# A nanobody against a helical DUF2019 protein

The starting design was a nanobody set against the helices of a DUF2019 domain-containing protein from Bacillales. All structures and binding outcomes described here were computed, not measured.

Target sequence: MKNDELIEEYVSLIIEQGKAFEDANDKLNNKLDSRAEKIFEKISKSNQLKKMIMYLNHENDYVKFAVASKVYSFEPELSKEALKKVADGDSLLKMVVEITLNEINN

Starting nanobody: QVQLVESGGGLVQPGGSLRLSCAASGFTFYLYPMNWYRQVPGQGLEWVTSIFLGGLALYADSVKGRFTVSRDNPKSTVSLQMNSLKPEDTGVYYCMARNYFDGDEIHWGQGTQVTVSS

Computed backbone of the complex, before any changes:
């Protein structure tokens, strides 16, 4: 699968995982987490991690959060900017992201 | 009942590697930031690393580039890969979970000993 197709599959899984998070569906959340992690490993092995940086601007807050978490080690400032936008949004992630930002800035 | 059980400690030579594991139970694991602390002989408790819900990891300067934290949410485990170990890494390593969502409760494991010595 090409990197663009891999990243699109990853994003689709993260959007679905976000709905599972909102529904408190722990079993589905964990299943989707496993699938997303497997796709992420393929993205990483293809040396295309930098293409994920553009998804820090994705409209879906769960995508912003997931991508920010994955690229933080090499793009910490862009990741922090994306996390701040999630904290300003309407998703259930607001408190999780506020905790994350507080720990990053310490 | 919340339980955190560390494993994987041992005796290793300088430059060696160890992998610690923390098995968690009694709470919804994927919701929690997970942490490693260590008690170094002659010093207080020292923060080593934290890993957050999305896998974002933070490291103490003393371990950056040598230690890697990871989590397996379906298995409710957090792991610490320790490479290029030094005598100064000797200590008791504790897993910690902090519940920011309900009462800001802190839960500690019993610890696992890591000894780095010639």
């Amino acid at each position: 699968m090409k990197n663009d197709e891999l990243i699109e599959e990853y994003v689709s899984l993260i959007i679905e995982q976000g709905k599972a998070f909102e529904d408190a569906n722990d079993k589905l959340n964990n299943k989707l987490d496993s699938r997303a992690e497997k796709i992420f490993e393929k993205i990483s092995k293809s040396n295309q991690l930098k293409k994920m940086i553009m998804y820090l601007n994705h409209e879906n807050d769960y995508v912003k959060f997931a991508v920010a978490s994955k690229v933080y080690s090499f793009e910490p400032e862009l990741s922090k900017e994306a996390l701040k936008k999630v904290a300003d949004g309407d998703s259930l992630l607001k408190m999780v992201v506020e905790i994350t930002l507080n720990e990053i800035n310490n | 009942q919340v339980q955190l059980v560390e494993s994987g400690g041992g005796l290793v030579q300088p430059g060696g590697s160890l992998r610690l594991s923390c098995a968690a139970s009694g709470f919804t694991f994927y919701l929690y930031p997970m942490n490693w602390y260590r008690q170094v002989p002659g010093q207080g408790l020292e923060w080593v690393t934290s890993i957050f819900l999305g896998g974002l990891a933070l490291y103490a300067d003393s371990v950056k580039g040598r230690f890697t934290v990871s989590r397996d949410n379906p298995k409710s485990t957090v792991s610490l890969q320790m490479n290029s170990l030094k005598p100064e890494d000797t200590g008791v390593y504790y897993c910690m979970a902090r519940n920011y969502f309900d009462g800001d409760e802190i839960h500690w494991g019993q610890g696992t000993q890591v000894t780095v010595s010639s």

Residues are numbered sequentially along each chain, not by an antibody scheme. CDR1 lay against target Phe21, Asp26 and Asn29, while CDR2 spanned the surface from Phe65 to Ile104. CDR3 covered target Met95, Val96 and Ile99, and framework Pro74 met target Asn30. Each variant was built on the best design so far, the incumbent, and compared with it.

## G54T, G55T, Y100F and F101L

Both glycines grazed the target around Ser69. Tyr100 touched target Ile99 and hydrogen-bonded to Glu103, while Phe101 covered target Met95, Val96 and Ile99. The variant was predicted to bind far more weakly than the incumbent. No reliable pose emerged, and no single edit could be blamed.

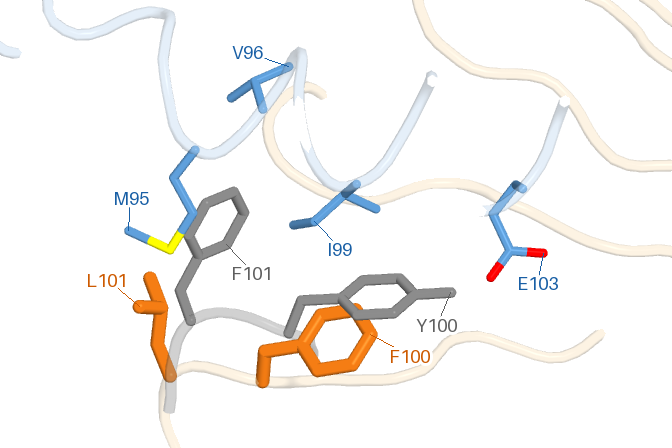
Y100F and F101L on the earlier pose, with old side chains gray, new ones orange, and target Met95, Val96, Ile99 and Glu103 blue. Here and below, any dashes link polar atoms that lie close in one sampled model; only those that persist from model to model count as bonds in the text.

## L56F

Binder Leu56 sat among target Ser69, Tyr72 and Ile104. According to the structural model, L56F greatly decreased binding. The pose was uncertain, but a rigid ring may have been too large for this site.

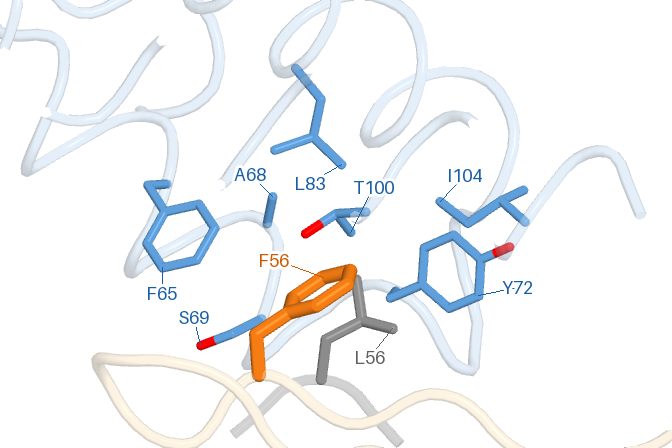
L56F beside target Ser69, Tyr72 and Ile104.

## Y30L, L53F, G54S and Y100H

Tyr30 and Tyr100 hydrogen-bonded to target Asp26 and Glu103, respectively. Leu53 touched target Phe65 and Val96, with Gly54 alongside. Following these edits, the complex was predicted to be far less stable. The binder could not be placed reliably, although losing both tyrosine hydroxyls may have mattered.

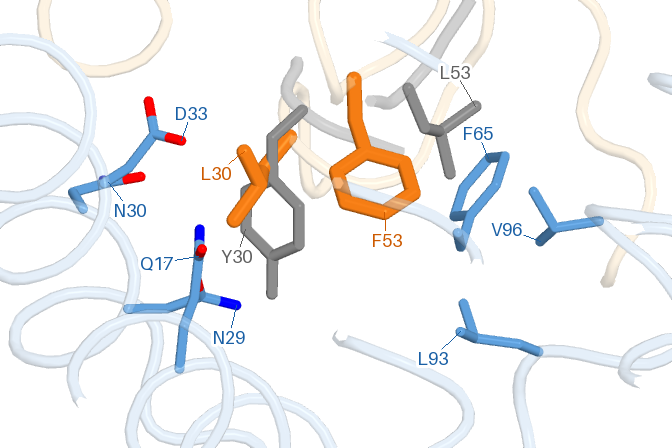
Y30L and L53F with target Asn29, Phe65 and Val96.

## L56V

This edit shortened the leucine lying against target Ser69, Tyr72 and Ile104. The complex was expected to be far looser than the incumbent's. No dependable pose resulted; valine perhaps could not reach the leucine's partners.

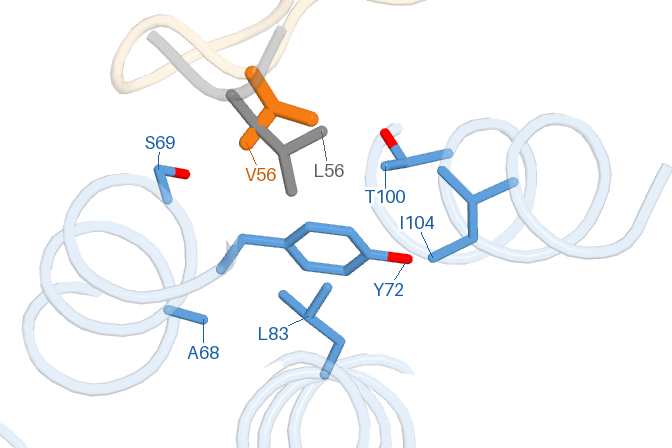
L56V among target Ser69, Tyr72 and Ile104.

## G54Y

Binder Gly54 only brushed target Phe65, Ser69 and Lys70. The variant was predicted to bind far more strongly, and became the incumbent. Tyr54 rested against target Ile14, Phe65 and Ala66 and made a backbone hydrogen bond to Lys70, while binder Asn73 gained contact with target Asp33. The ring probably buried nonpolar surface that glycine had left uncovered.

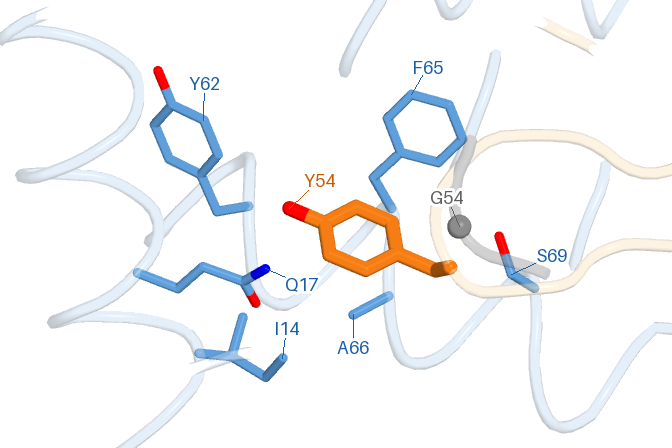
G54Y with target Ile14, Phe65 and Ala66.

## T28I, P33I, M34I and Y54G

Thr28 and Pro33 skimmed target Asp26 and Ile99, respectively, and Met34 had no steady partner. Tyr54 covered target Ile14, Phe65 and Ala66. In the model, these edits left binding about unchanged, and the incumbent was kept.

Gly54 gave up the ring's contacts, but Ile28 settled against target Asp26, Tyr30 hydrogen-bonded to target Asn29, and Tyr100 reached target Val96. Such scattered gains may have offset the loss.

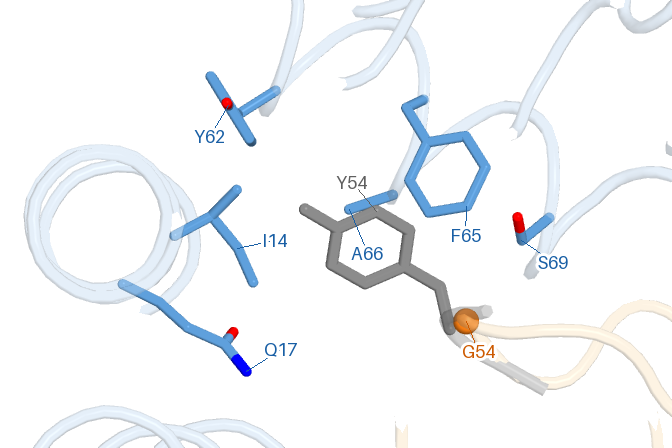
Y54G beside target Ile14, Phe65 and Ala66.

## F52L, L53I, Y54I and F101Y

Phe52 lay on target Thr100 and Glu103, Leu53 and Tyr54 shared target Phe65, and Phe101 met target Met95 and Val96. After these edits, the computed complex was far less stable and had no trustworthy pose. Replacing two CDR2 rings with smaller side chains may have thinned the packing.

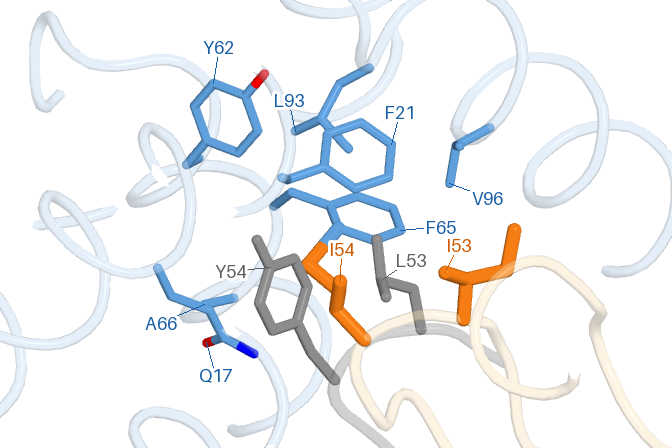
Y54I and L53I near target Phe65, Ala66 and Val96.

## F52L, L53I, Y54V and L56I

These CDR2 residues together covered a target surface including Phe65, Tyr72, Thr100 and Ile104. The variant's complex was expected to be much looser than the incumbent's. Its geometry was unresolved, but three new β-branched residues, bulky close to the backbone, could have strained the loop.

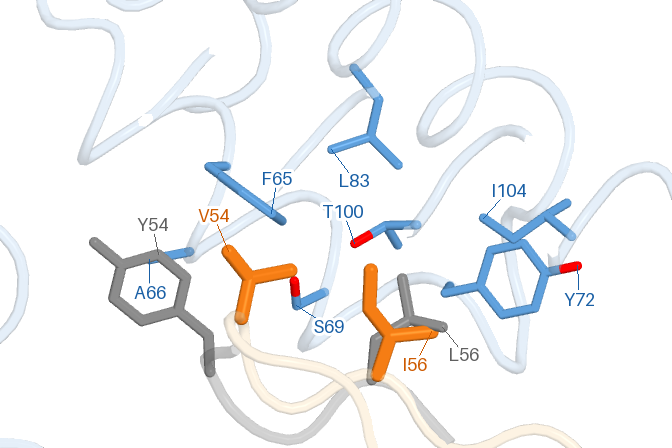
Y54V and L56I on the earlier pose, with target Phe65, Tyr72 and Ile104.

## L53I, Y54R, Y100D and F101H

Leu53 and Tyr54 adjoined target Phe65, while Tyr100 and Phe101 covered target Met95, Val96 and Ile99. Far weaker binding was predicted for this variant. No clear pose was found; charged and polar groups plausibly suited these greasy patches poorly, since burial strips them of water.

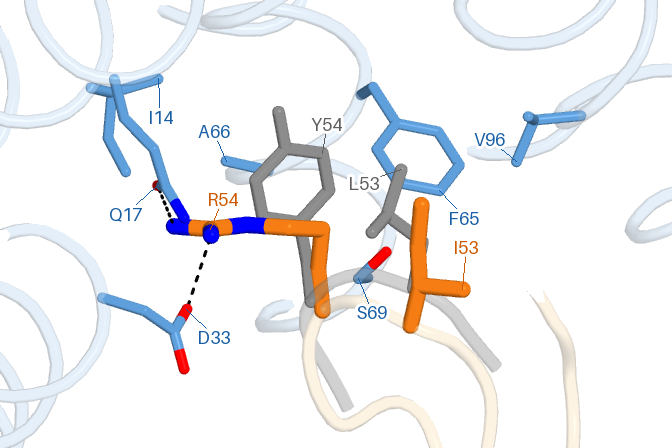
Y54R and L53I with target Ile14, Phe65 and Val96.

## L31I, F52E, Y54W and L56P

Leu31 touched target Phe21, and the CDR2 residues reached target Thr100, Phe65 and Tyr72, among others. According to the model, the edits sharply decreased binding. The placement was uncertain, but Glu52 might have repelled target Glu103, and proline might have distorted the loop.

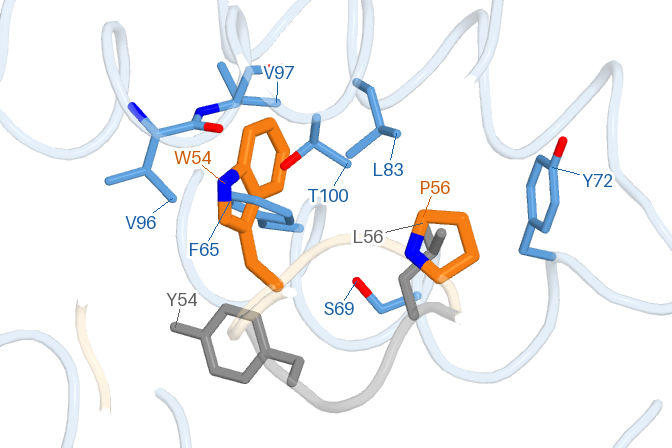
Y54W and L56P on the earlier pose, beside target Phe65, Ser69 and Tyr72.

## P33M, F52P, A57M and L58F

Pro33 and Ala57 made only glancing contacts. Phe52 met target Thr100 and Glu103, and Leu58 met target Tyr72, Glu103 and Ile104. Following the edits, the modelled complex was much less stable.

The binder shifted, bringing Met33 onto target Ile99, Thr100 and Glu103, Pro52 onto target Phe65, and Phe58 onto target Ser69, Thr100 and Ile104. Tyr54 lost target Ile14 and Ala66. The new contacts apparently did not repay the disturbed fit.

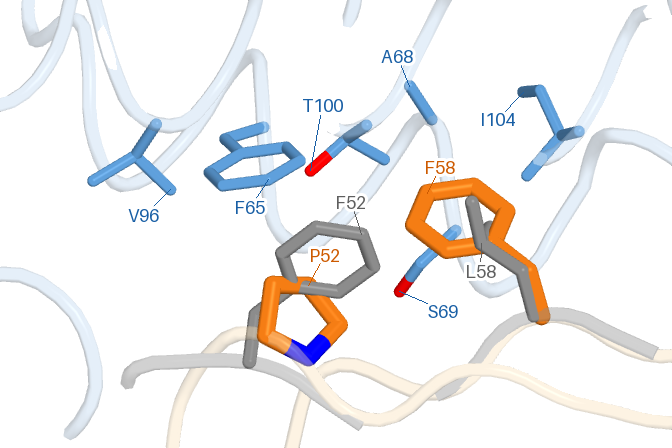
L58F and F52P near target Phe65, Thr100 and Ile104, with the old binder laid onto the new pose.

## Y30R, P33A, L53F and G103K

Tyr30 touched target Phe21 and Asn29 and hydrogen-bonded to Asp26. Leu53 met target Phe65 and Val96, while Pro33 and Gly103 made little or no contact. The complex was predicted to be tighter than the incumbent's, and all four edits were carried forward.

Arg30 kept target Phe21 and hydrogen-bonded to target Asn29 and Asn30. Phe53 lost a backbone hydrogen bond to target Ser69 but bridged target Phe21, Phe65, Leu93 and Val96. Ala33 had no steady partner, and Lys103 grazed target Ile99. Broader hydrophobic packing and arginine's hydrogen bonds may both have helped, though neither was tested alone.

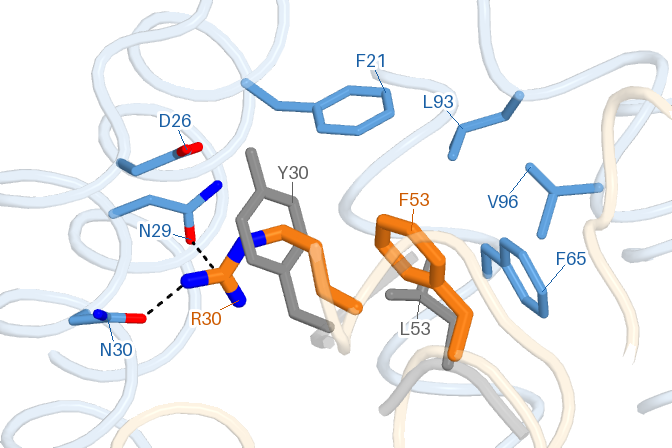
Y30R and L53F with target Phe21, Asn29, Asn30, Phe65 and Leu93.

## Y54L

Binder Tyr54 now rested on target Phe65 and Ala66, with its backbone hydrogen bond to Lys70. The variant was expected to bind far more weakly than the new incumbent. Leucine kept both packing partners but lost the hydrogen bond, suggesting that the ring helped position the backbone.

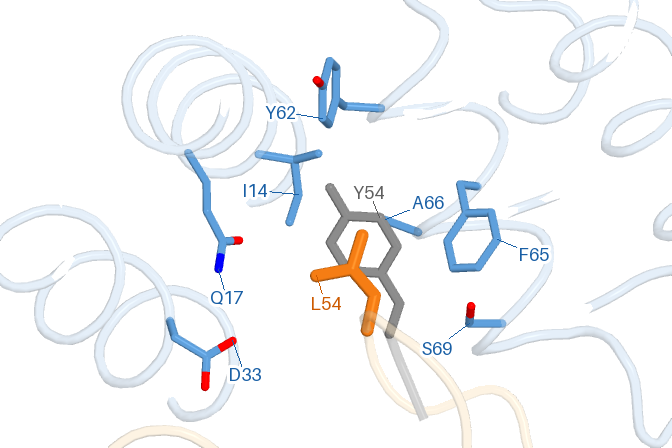
Y54L beside target Tyr62, Phe65 and Ala66.

## L56I

Binder Leu56 still touched target Ser69, Tyr72 and Ile104. In the structural model, its isomer greatly reduced binding. Ile56 kept the same partners, although binder Leu58 lost target Tyr72. The contacts hardly explained so large an effect, which may have reflected a strict requirement for leucine's shape.

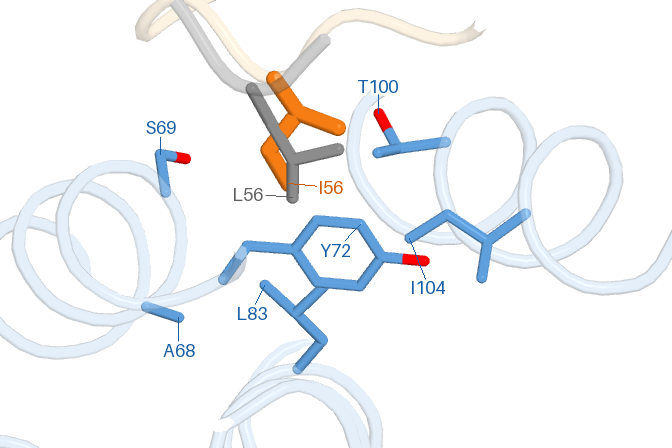
L56I among target Ser69, Tyr72 and Ile104.

## F52Y, A57P, L58F and Y100D

Phe52 and Leu58 shared target Glu103, Ala57 brushed target Tyr72, and Tyr100 covered target Val96 and Ile99. With these edits, the complex was computed to be far less stable. No credible pose remained to distinguish crowding in CDR2 from the cost of a new charge in CDR3.

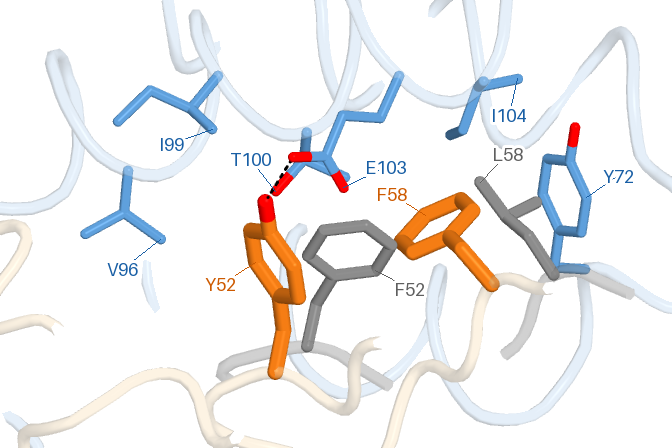
L58F and F52Y near target Tyr72, Glu103 and Ile104.

## Y100E

Binder Tyr100 lay across target Val96 and Ile99. The complex bearing Y100E was predicted to be much looser than the incumbent's. Glutamate retained only Val96, and binder Arg30 lost target Phe21. A carboxylate was probably a poor replacement for a ring over aliphatic side chains.

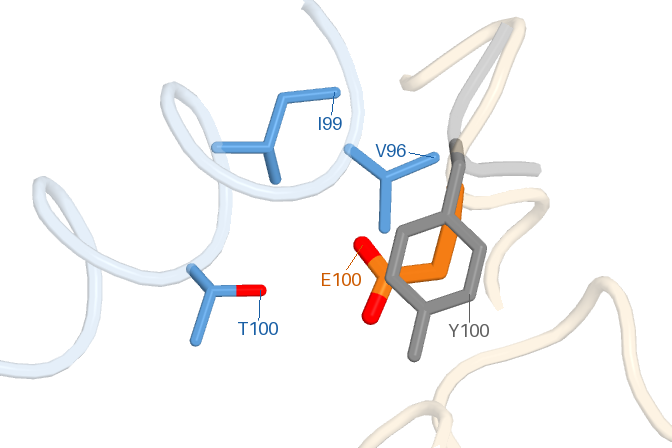
Y100E with target Val96, Ile99 and Thr100.

## F101R

Binder Phe101 touched target Phe21, Met95 and Val96. The variant was expected to show far weaker binding. Arginine kept only Met95, and binder Phe53 lost target Phe21, Phe65 and Leu93, suggesting that the two binder rings had supported one another in a hydrophobic cluster.

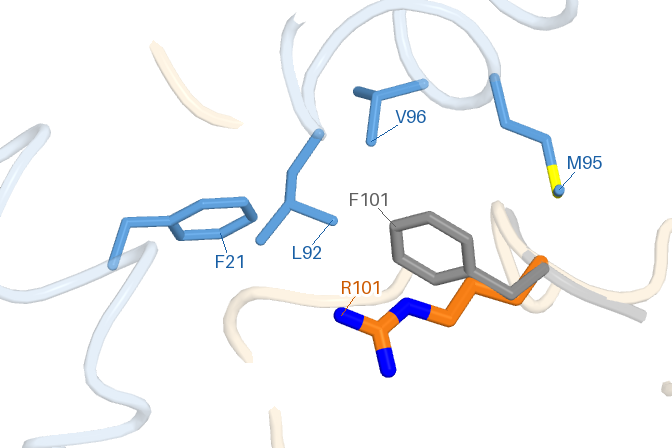
F101R beside target Phe21, Leu92, Met95 and Val96.

## What the target wants from a binder

The best design carried G54Y together with Y30R, P33A, L53F and G103K, and was predicted to bind far more strongly than the start.

Final nanobody: QVQLVESGGGLVQPGGSLRLSCAASGFTFRLYAMNWYRQVPGQGLEWVTSIFFYGLALYADSVKGRFTVSRDNPKSTVSLQMNSLKPEDTGVYYCMARNYFDKDEIHWGQGTQVTVSS

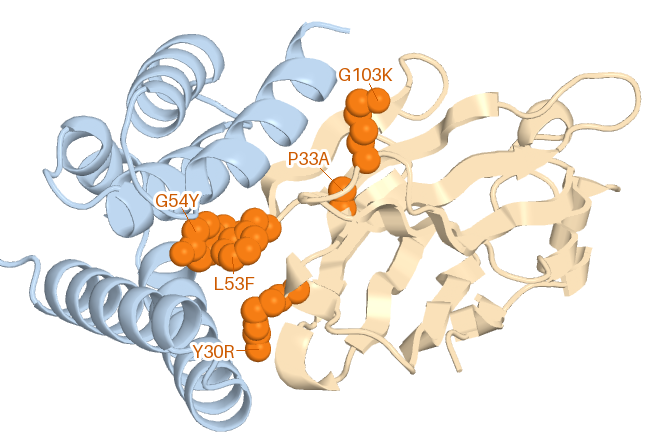
The whole final complex, with the target pale blue, the binder pale orange, and side chains that differ from the start as orange spheres.

The predictions favored aromatic rings over the target's nonpolar surface around Phe21, Phe65, Ala66, Val96 and Ile99: phenylalanine at binder positions 53 and 101, and tyrosine at 54 and 100. Single edits supported the choices at 54, 100 and 101, although glycine at 54 held level in one combination. Phe53 succeeded only in a group that included Arg30, a hydrogen-bond donor to target Asn29 and Asn30.

Binder position 56 favored leucine specifically, as phenylalanine, valine and isoleucine each fared far worse. Binder Phe52 and Leu58 completed the interface around target Glu103, but were never changed alone. The predictions argued against charges at binder positions 100 and 101 and, less directly, against prolines or several β-branched residues in CDR2.